A nanobody against an IS110 family transposase

The target was an IS110 family transposase from Mycobacteriales, possibly a single domain of the protein. The site lay where helix ends, loops and strands met, and it mixed charged and aliphatic side chains with accessible backbone.

Target sequence: MALRQRVWIGIDVGKASHHVCVVDDRGKPCWAGKIGNDQRSIESVIDRARETAIELRWAIDLTSPLAALLITTLLAASEQVDVPRIFRSRFG

Starting nanobody: QVQLVESGGGLVQPGGRLRLSCAASGFTSNNYNTQWYRQSPGTERELVAAITSSGKAKDYGDSVKGRFTISRDNAKTTVYLEMNSLKPEDTATYYCSARARSVQYWGRGTQVTVSS

The predicted pose of the binder on its target:
């Protein structure tokens, strides 16, 4: 098994749950899944993601009020959080 | 302030063994991946080994697979590189590197010389 240099974790934010998609630098899917919008579920996906690559880049719509717990939990875990490019182009 | 300090380098004969240590300080948590790189004069730095923060996932450069082993002791905040069956081609400065979030930290390096 090889550790990837970097993966991007895109999260489609929801009220009760989030949809998570992990891709490598070439855009190839690594895994995807649904997680609950609770701290334990978010911490669990962080732990899983940390085993896939040297660098993790989390792509989340930072303007969504539904993302507050997700963003707070990621920042508390010292994770790198970015805004997806498609959201910037559609809401600017 | 984050610091990485390598130790354990030296002069060894071909076929010999060394254990490098990378002692980390200044991190607020164990959430960082650690890598060993090496560089010979006139070459680009190359990845030798990598280990995740949990210690569960590891990777190695093709030229060192089967001879080198990376490990991590989070209680001592130290990462090790066990180097066996050393060859003259392994002669290089070995650097410890750690990545936390988007920031990559580097040690000053330790010299390994494999020569008869």
């Amino acid at each position: 098994m090889a550790l990837r240099q970097r993966v991007w974790i895109g999260i489609d934010v929801g009220k009760a749950s989030h949809h998570v998609c992990v891709v490598d630098d070439r855009g190839k899917p690594c895994w995807a899944g649904k997680i609950g919008n609770d701290q334990r579920s978010i911490e669990s996906v962080i732990d899983r993601a940390r085993e896939t690559a040297i660098e993790l880049r989390w792509a989340i719509d930072l303007t969504s009020p539904l993302a507050a717990l997700l963003i707070t939990t990621l920042l508390a875990a010292s994770e790198q959080v970015d805004v997806p490019r498609i959201f910037r182009s559609r809401f600017g | 302030q984050v610091q990485l300090v390598e130790s354990g380098g030296g002069l060894v004969q071909p076929g010999g063994r060394l254990r490098l240590s990378c002692a980390a300080s200044g991190f607020t948590s164990n959430n960082y991946n650690t890598q060993w790189y090496r560089q010979s004069p006139g070459t680009e730095r190359e990845l030798v080994a990598a280990i995740t923060s949990s210690g569960k996932a590891k990777d190695y450069g093709d030229s060192v697979k089967g001879r080198f082993t990376i490990s991590r002791d989070n209680a001592k905040t130290t990462v090790y590189l066990e180097m066996n069956s050393l060859k003259p081609e392994d002669t290089a400065t070995y650097y410890c590197s750690a990545r936390a979030r988007s920031v990559q930290y580097w040690g000053r390096g330790t010299q390994v010389t494999v020569s008869s």

Residues are numbered sequentially along each chain, not by an antibody scheme. At the start, CDR1 lay against target R50 and I54, CDR2 against target L3 and E51, and CDR3 against target I54, E55 and S78. All structures and outcomes were computed, and none was measured. Each variant was made from, and compared with, the best design so far, called the working design. Edited residues always belong to the nanobody.

1. The first variant combined S29N, K56R and R99F. S29 had no steady contact, K56 grazed target E51, and R99 lay on target I54 and E55, forming a salt bridge with the latter. The set was predicted to strengthen binding and became the working design. N29 hydrogen-bonded to target S78, R56 formed a salt bridge with target E51, and F99 kept the packing without the charge. That salt bridge was evidently dispensable, though no single edit could be credited.

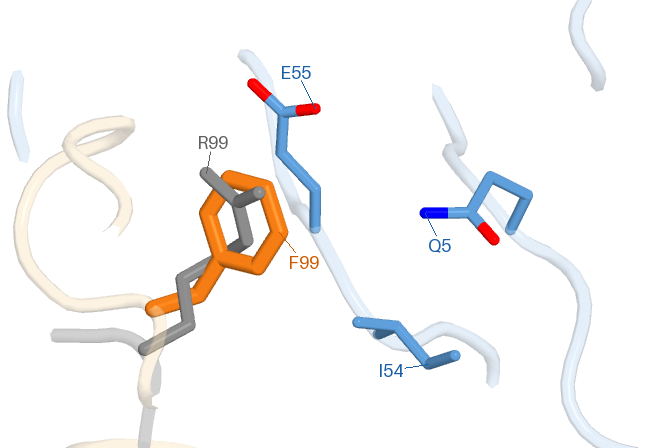
R99F beside target Q5, I54 and E55, with the old side chain gray, the new one orange and target residues blue. Dashes in these pictures mark polar contacts in a single prediction; some don't hold up in repeat predictions, and the text doesn't count them.

2. N31K was paired with S102G. N31 had packed on target R50 and hydrogen-bonded to it and to the target A77 backbone, while S102 bonded to the target L56 backbone. Predicted binding was weaker, and the pair was dropped. K31 reached target D47 but placed its positive charge near target R50, and G102 only brushed target Q80. Repulsion and lost hydrogen bonds may have outweighed the new salt bridge.

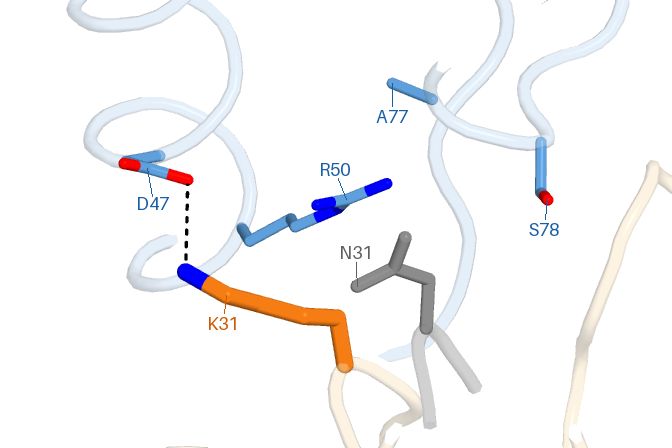
N31K with target D47, R50, A77 and S78.

3. F99L and S102N replaced the ring on target I54 and E55 and the serine bonded to the target L56 backbone. This variant was a far poorer predicted binder and was discarded. It could not be placed reliably on the target. Leucine may have lacked the ring's broad face, but the two edits were not separated.

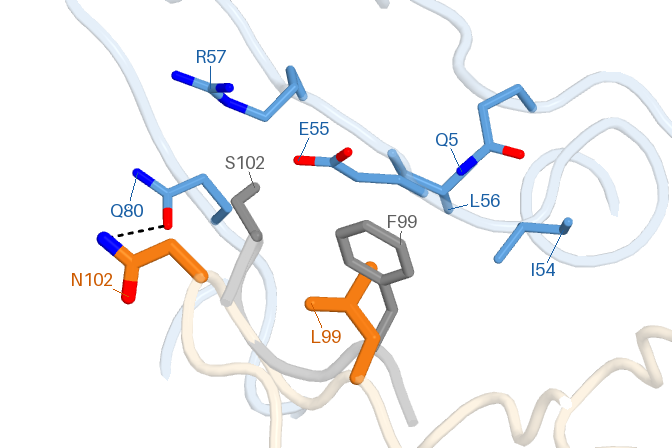
S102N and F99L with target Q5, I54, E55, L56, R57 and Q80.

4. A50Y and R101Y put tyrosines where A50 had touched target I54 and R101 had touched target S78. The pair was computed to be unfavorable and was not kept. No dependable binding mode emerged. Crowding was plausible at position 50, where a methyl group already reached the target.

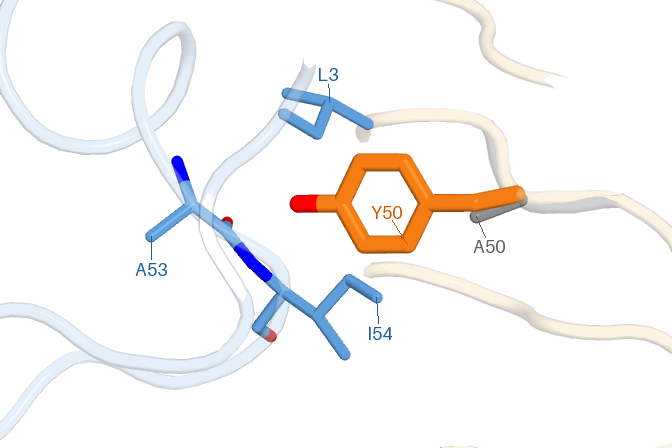
A50Y laid onto the earlier design's pose, with target L3, A53 and I54.

5. T52Y alone enlarged a CDR2 residue that rested on target L3. It was predicted to weaken binding greatly and was rejected. The modelled complex became uncertain, suggesting that the ring did not fit the threonine's place in this arrangement.

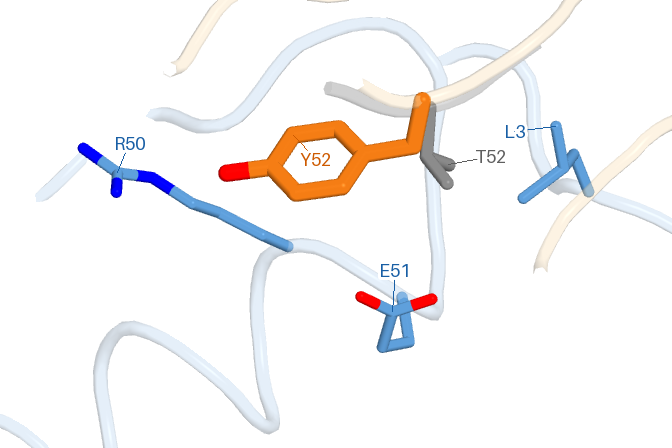
T52Y laid onto the earlier design's pose, with target L3, R50 and E51.

6. N29S, N31K and V103N came together. N29 had bonded to target S78 and N31 to target R50 and A77, while V103 had no lasting contact. The variant was a poorer predicted binder, so the working design stood. Its position on the target was unresolved, but it shared N31K with variant 2, again casting suspicion on lysine near target R50.

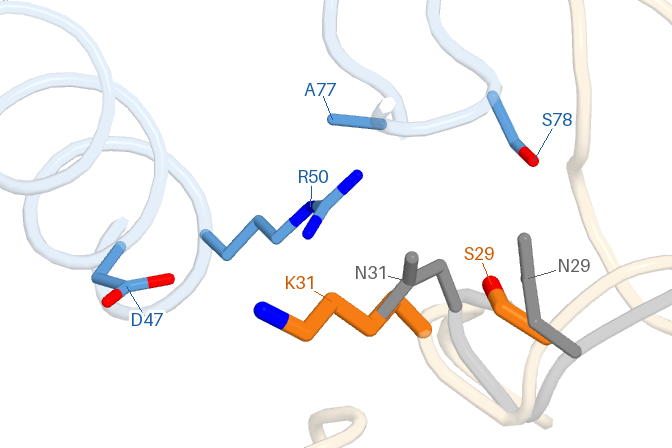
N31K and N29S with target D47, R50, A77 and S78.

7. A57N and Q104F changed an alanine on target L3 and a glutamine with no steady partner. Predicted binding was stronger, and both were carried forward. N57 hydrogen-bonded to the side chain and backbone of target E51, and F104 covered target I54 and E55, while several CDR1 hydrogen bonds rearranged. An amide suits a carboxylate and a ring suits aliphatic carbon, so either edit could have helped.

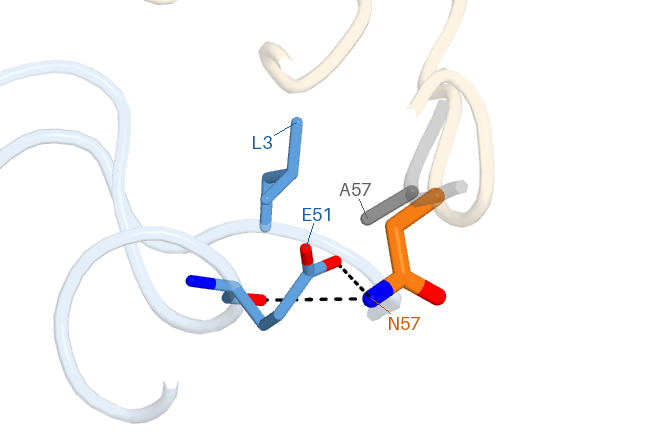
A57N with target L3 and E51.

8. S54R was combined with R101S. S54 had hydrogen-bonded to target E51, and R101 had packed on target S78 and Q80, with a backbone-to-backbone bond to the former. Predicted binding was about the same, and neither edit was adopted. R54 formed a salt bridge with target D47, and S101 retained the backbone bond and added another hydrogen bond to target S78. Gains and losses may have cancelled.

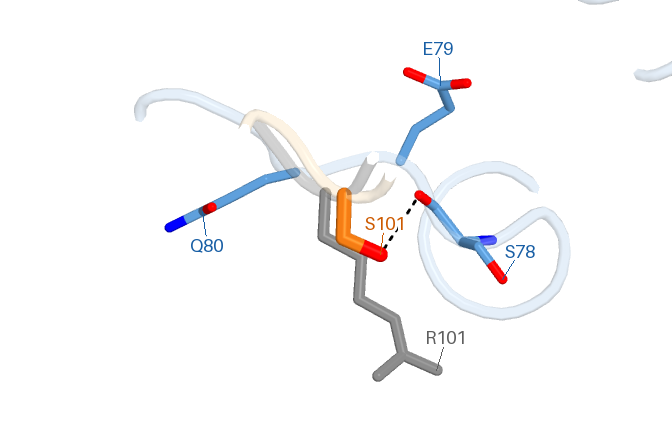
R101S with target S78, E79 and Q80.

9. Next came T52V and F99L. T52 now touched target L3 and E51 and hydrogen-bonded to the glutamate, while F99 lay along target E55, L56 and R57. The pair was computed to be strongly unfavorable and was set aside. No trustworthy complex was obtained. Valine has threonine's shape without its hydroxyl, and leucine is not aromatic, so either loss could have been responsible.

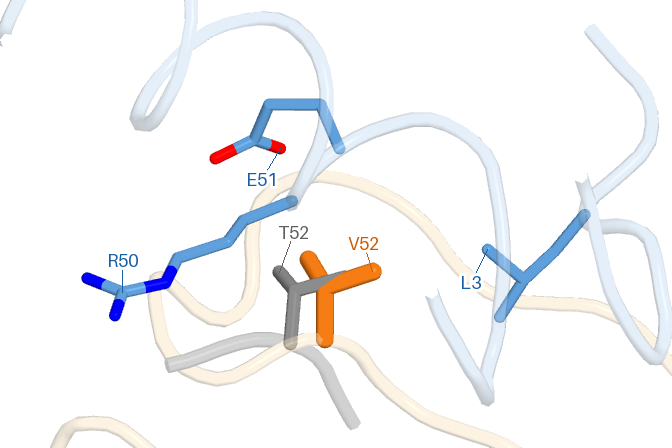
T52V with target L3, R50 and E51.

10. R101Y was tried alone, replacing the arginine on target S78 and Q80. It was computed to be roughly neutral and was not retained. Y101 preserved that packing and the backbone bond to target S78, and its backbone also bonded to target Q80. This position seemed to work largely through its main chain, which shifted suspicion in variant 4 toward A50Y.

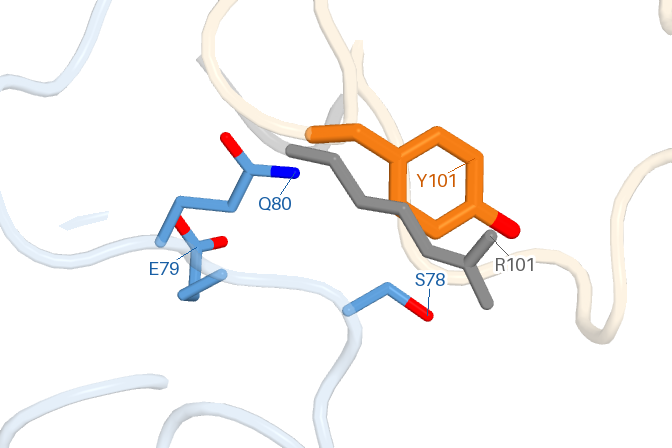
R101Y with target S78, E79 and Q80.

11. T28N accompanied T52Y. T28 had hydrogen-bonded to target S78, and T52 had engaged target L3 and E51. The edits were predicted to weaken binding and were abandoned. N28 made no steady contact. Y52 found room on target E51, A53 and I54, but the threonine's hydrogen bond and several CDR1 contacts disappeared. The ring was probably accommodated at the expense of the neighboring loop.

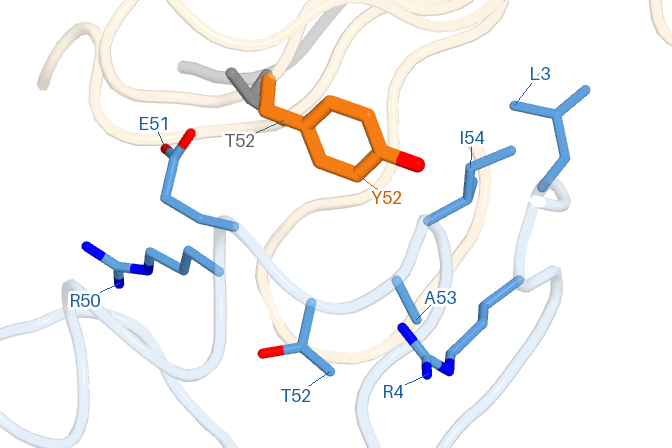
T52Y with target L3, R4, R50, E51, T52, A53 and I54.

12. F99N exchanged the ring along target E55, L56 and R57 for a small amide. The result was a poorer predicted binder, and F99 stayed. N99 hydrogen-bonded to the target I54 backbone but lost the packing. Together with the two leucine variants, this suggested that the strand favored a broad aromatic surface.

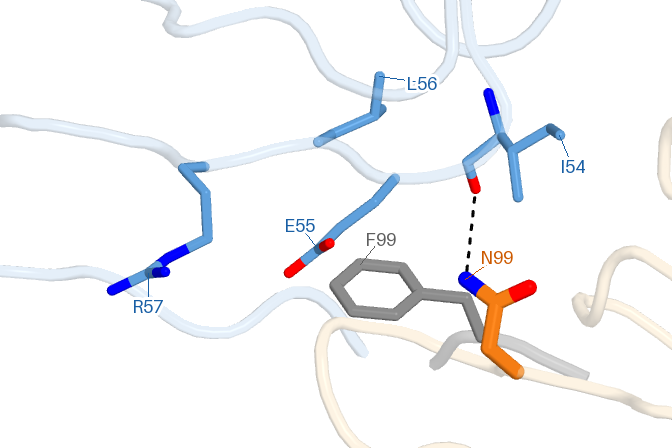
F99N with target I54, E55, L56 and R57.

13. T28I, N29Y and S54T altered two hydrogen-bonding partners of target S78 and one of target E51. Predicted binding hardly changed, and the working design was kept. I28 and Y29 made no persistent contacts, while T54 maintained the bond to target E51. The two CDR1 bonds to target S78 therefore appeared to contribute little.

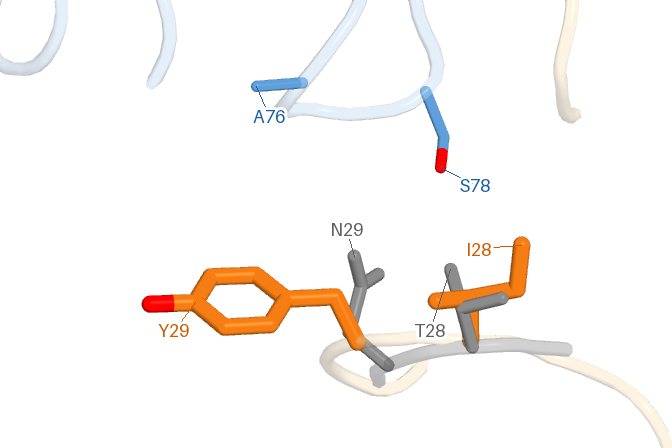
N29Y and T28I with target A76 and S78.

14. S102G, now alone, removed a side chain that touched target Q80 from a residue whose backbone bonded to target R57. The edit was computed to be favorable and entered the working design. G102 kept the backbone bond, and no contact was gained, so the contacts did not explain the result. Glycine may have eased the loop's conformation. In hindsight, N31K was the likelier liability in variant 2.

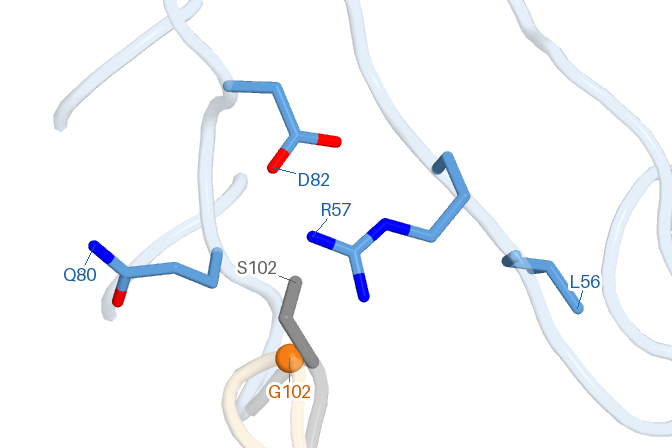
S102G with target L56, R57, Q80 and D82.

15. A100W enlarged an alanine that only skimmed target S78. This variant was a better predicted binder and became the working design. W100 packed on target S78, and nanobody N31 regained its bond to the target A77 backbone. The indole probably covered surface that a methyl group could not reach.

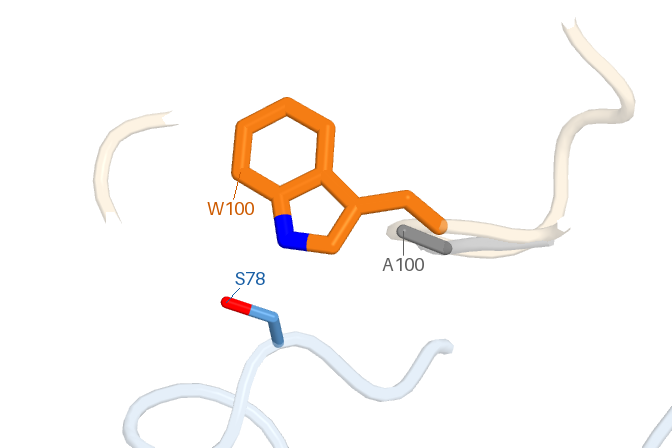
A100W with target S78.

16. T34A trimmed a CDR1 residue with no steady target contact. Predicted binding was essentially unchanged, and the edit was left out. A34 likewise made no contact, consistent with a position outside the interface.

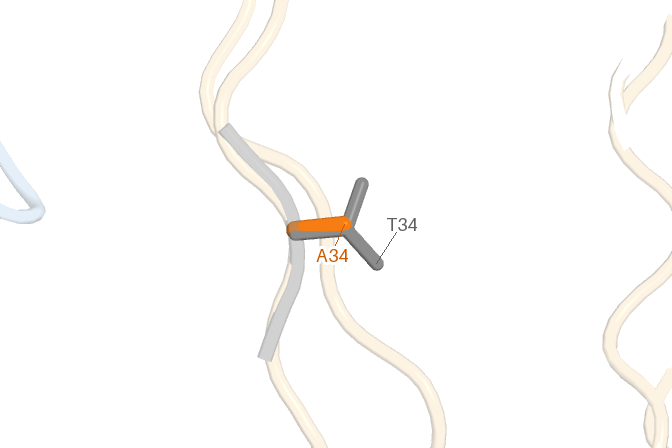
T34A, with no target residue close enough to be drawn.

17. N31S and S54G shortened two polar residues. N31 had packed on target R50 and A77 and bonded to the latter's backbone, while S54 bonded to target E51. Predicted binding was weaker, and both were rejected. S31 hydrogen-bonded to target R50 but lost the asparagine's contacts, and G54 scarcely reached target E51. Either loss could have accounted for the decline.

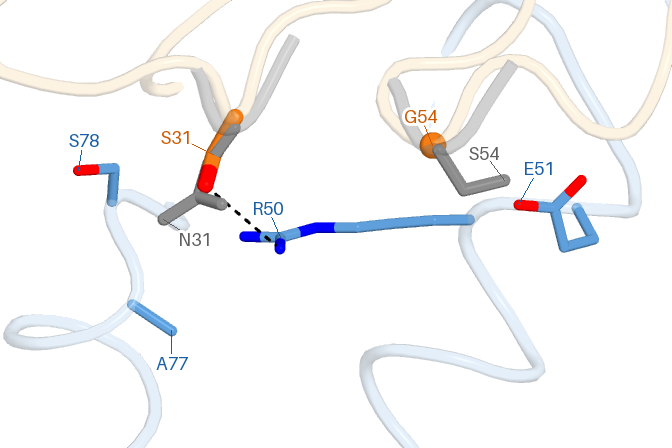
N31S and S54G with target R50, E51, A77 and S78.

18. A50T, R101N and G102R were made together. A50 had touched target I54, R101 had packed on and backbone-bonded to target S78, and G102 had brushed target R57 and Q80. The set was predicted to weaken binding sharply and was discarded. T50 touched target L3 instead, N101 kept only the backbone bond, and R102 lay on target Q80. Nanobody L47 also lost target I54, and F99 lost target L56. Since position 101 had tolerated changes, added bulk at 50 or 102 was the likelier cause.

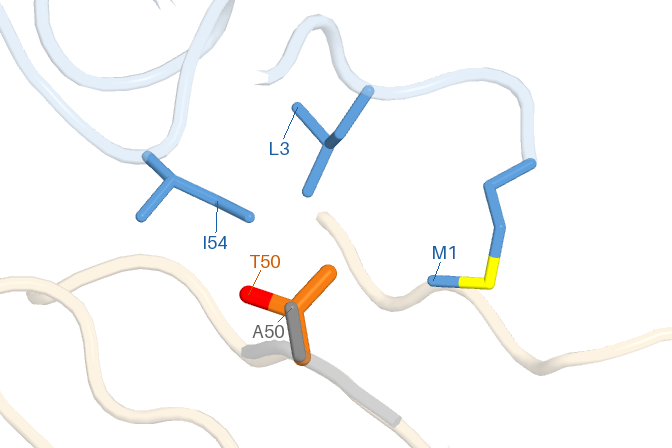
A50T with target M1, L3 and I54.

19. V103N changed a CDR3 residue that lacked a steady partner. It was computed to make little difference and was not adopted. N103 found no partner either, suggesting that this edit had mattered little in variant 6.

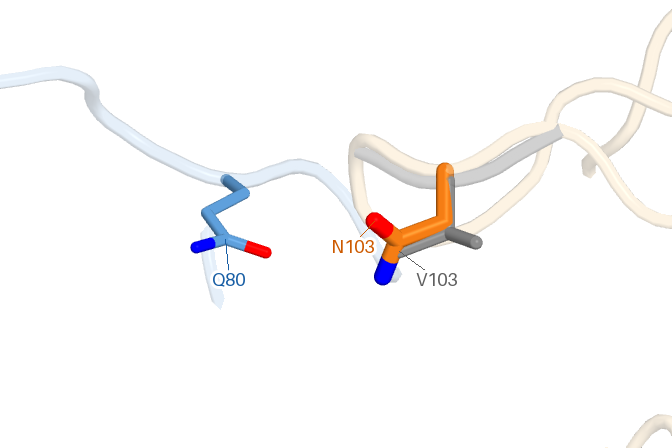
V103N with target Q80.

The best design overall was variant 15, carrying S29N, K56R, A57N, R99F, A100W, S102G and Q104F. It was a far better predicted binder than the start, and its interface was modelled with confidence.

Final nanobody: QVQLVESGGGLVQPGGRLRLSCAASGFTNNNYNTQWYRQSPGTERELVAAITSSGRNKDYGDSVKGRFTISRDNAKTTVYLEMNSLKPEDTATYYCSAFWRGVFYWGRGTQVTVSS

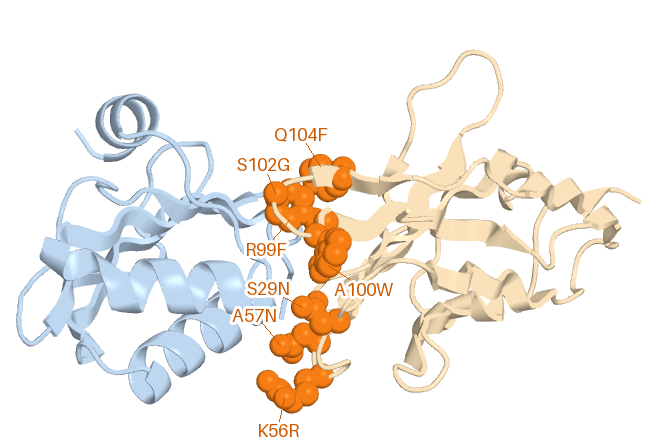
The final complex, with the target pale blue, the nanobody pale orange and side chains that differ from the start as orange spheres.

The predictions favored aromatic cover from CDR3: nanobody F99 and F104 over target I54, E55 and L56, and W100 against target S78. They also favored a polar CDR2 cluster around target E51, with hydrogen bonds from T52, S54 and N57 and a salt bridge from R56. Nanobody Q35, L47 and A50 packed on target I54, while N31 and N33 bonded to the target backbone. Position 101 supplied a backbone bond with a tolerant side chain, position 102 did best as glycine, and positions 28, 29, 34 and 103 appeared permissive.

Single edits argued against tyrosine at nanobody position 52 and asparagine at 99. With less certainty, because they came in combinations, the predictions also disfavored leucine at 99, valine at 52, larger residues at 50 or 102, and replacing N31, particularly with a lysine beside target R50.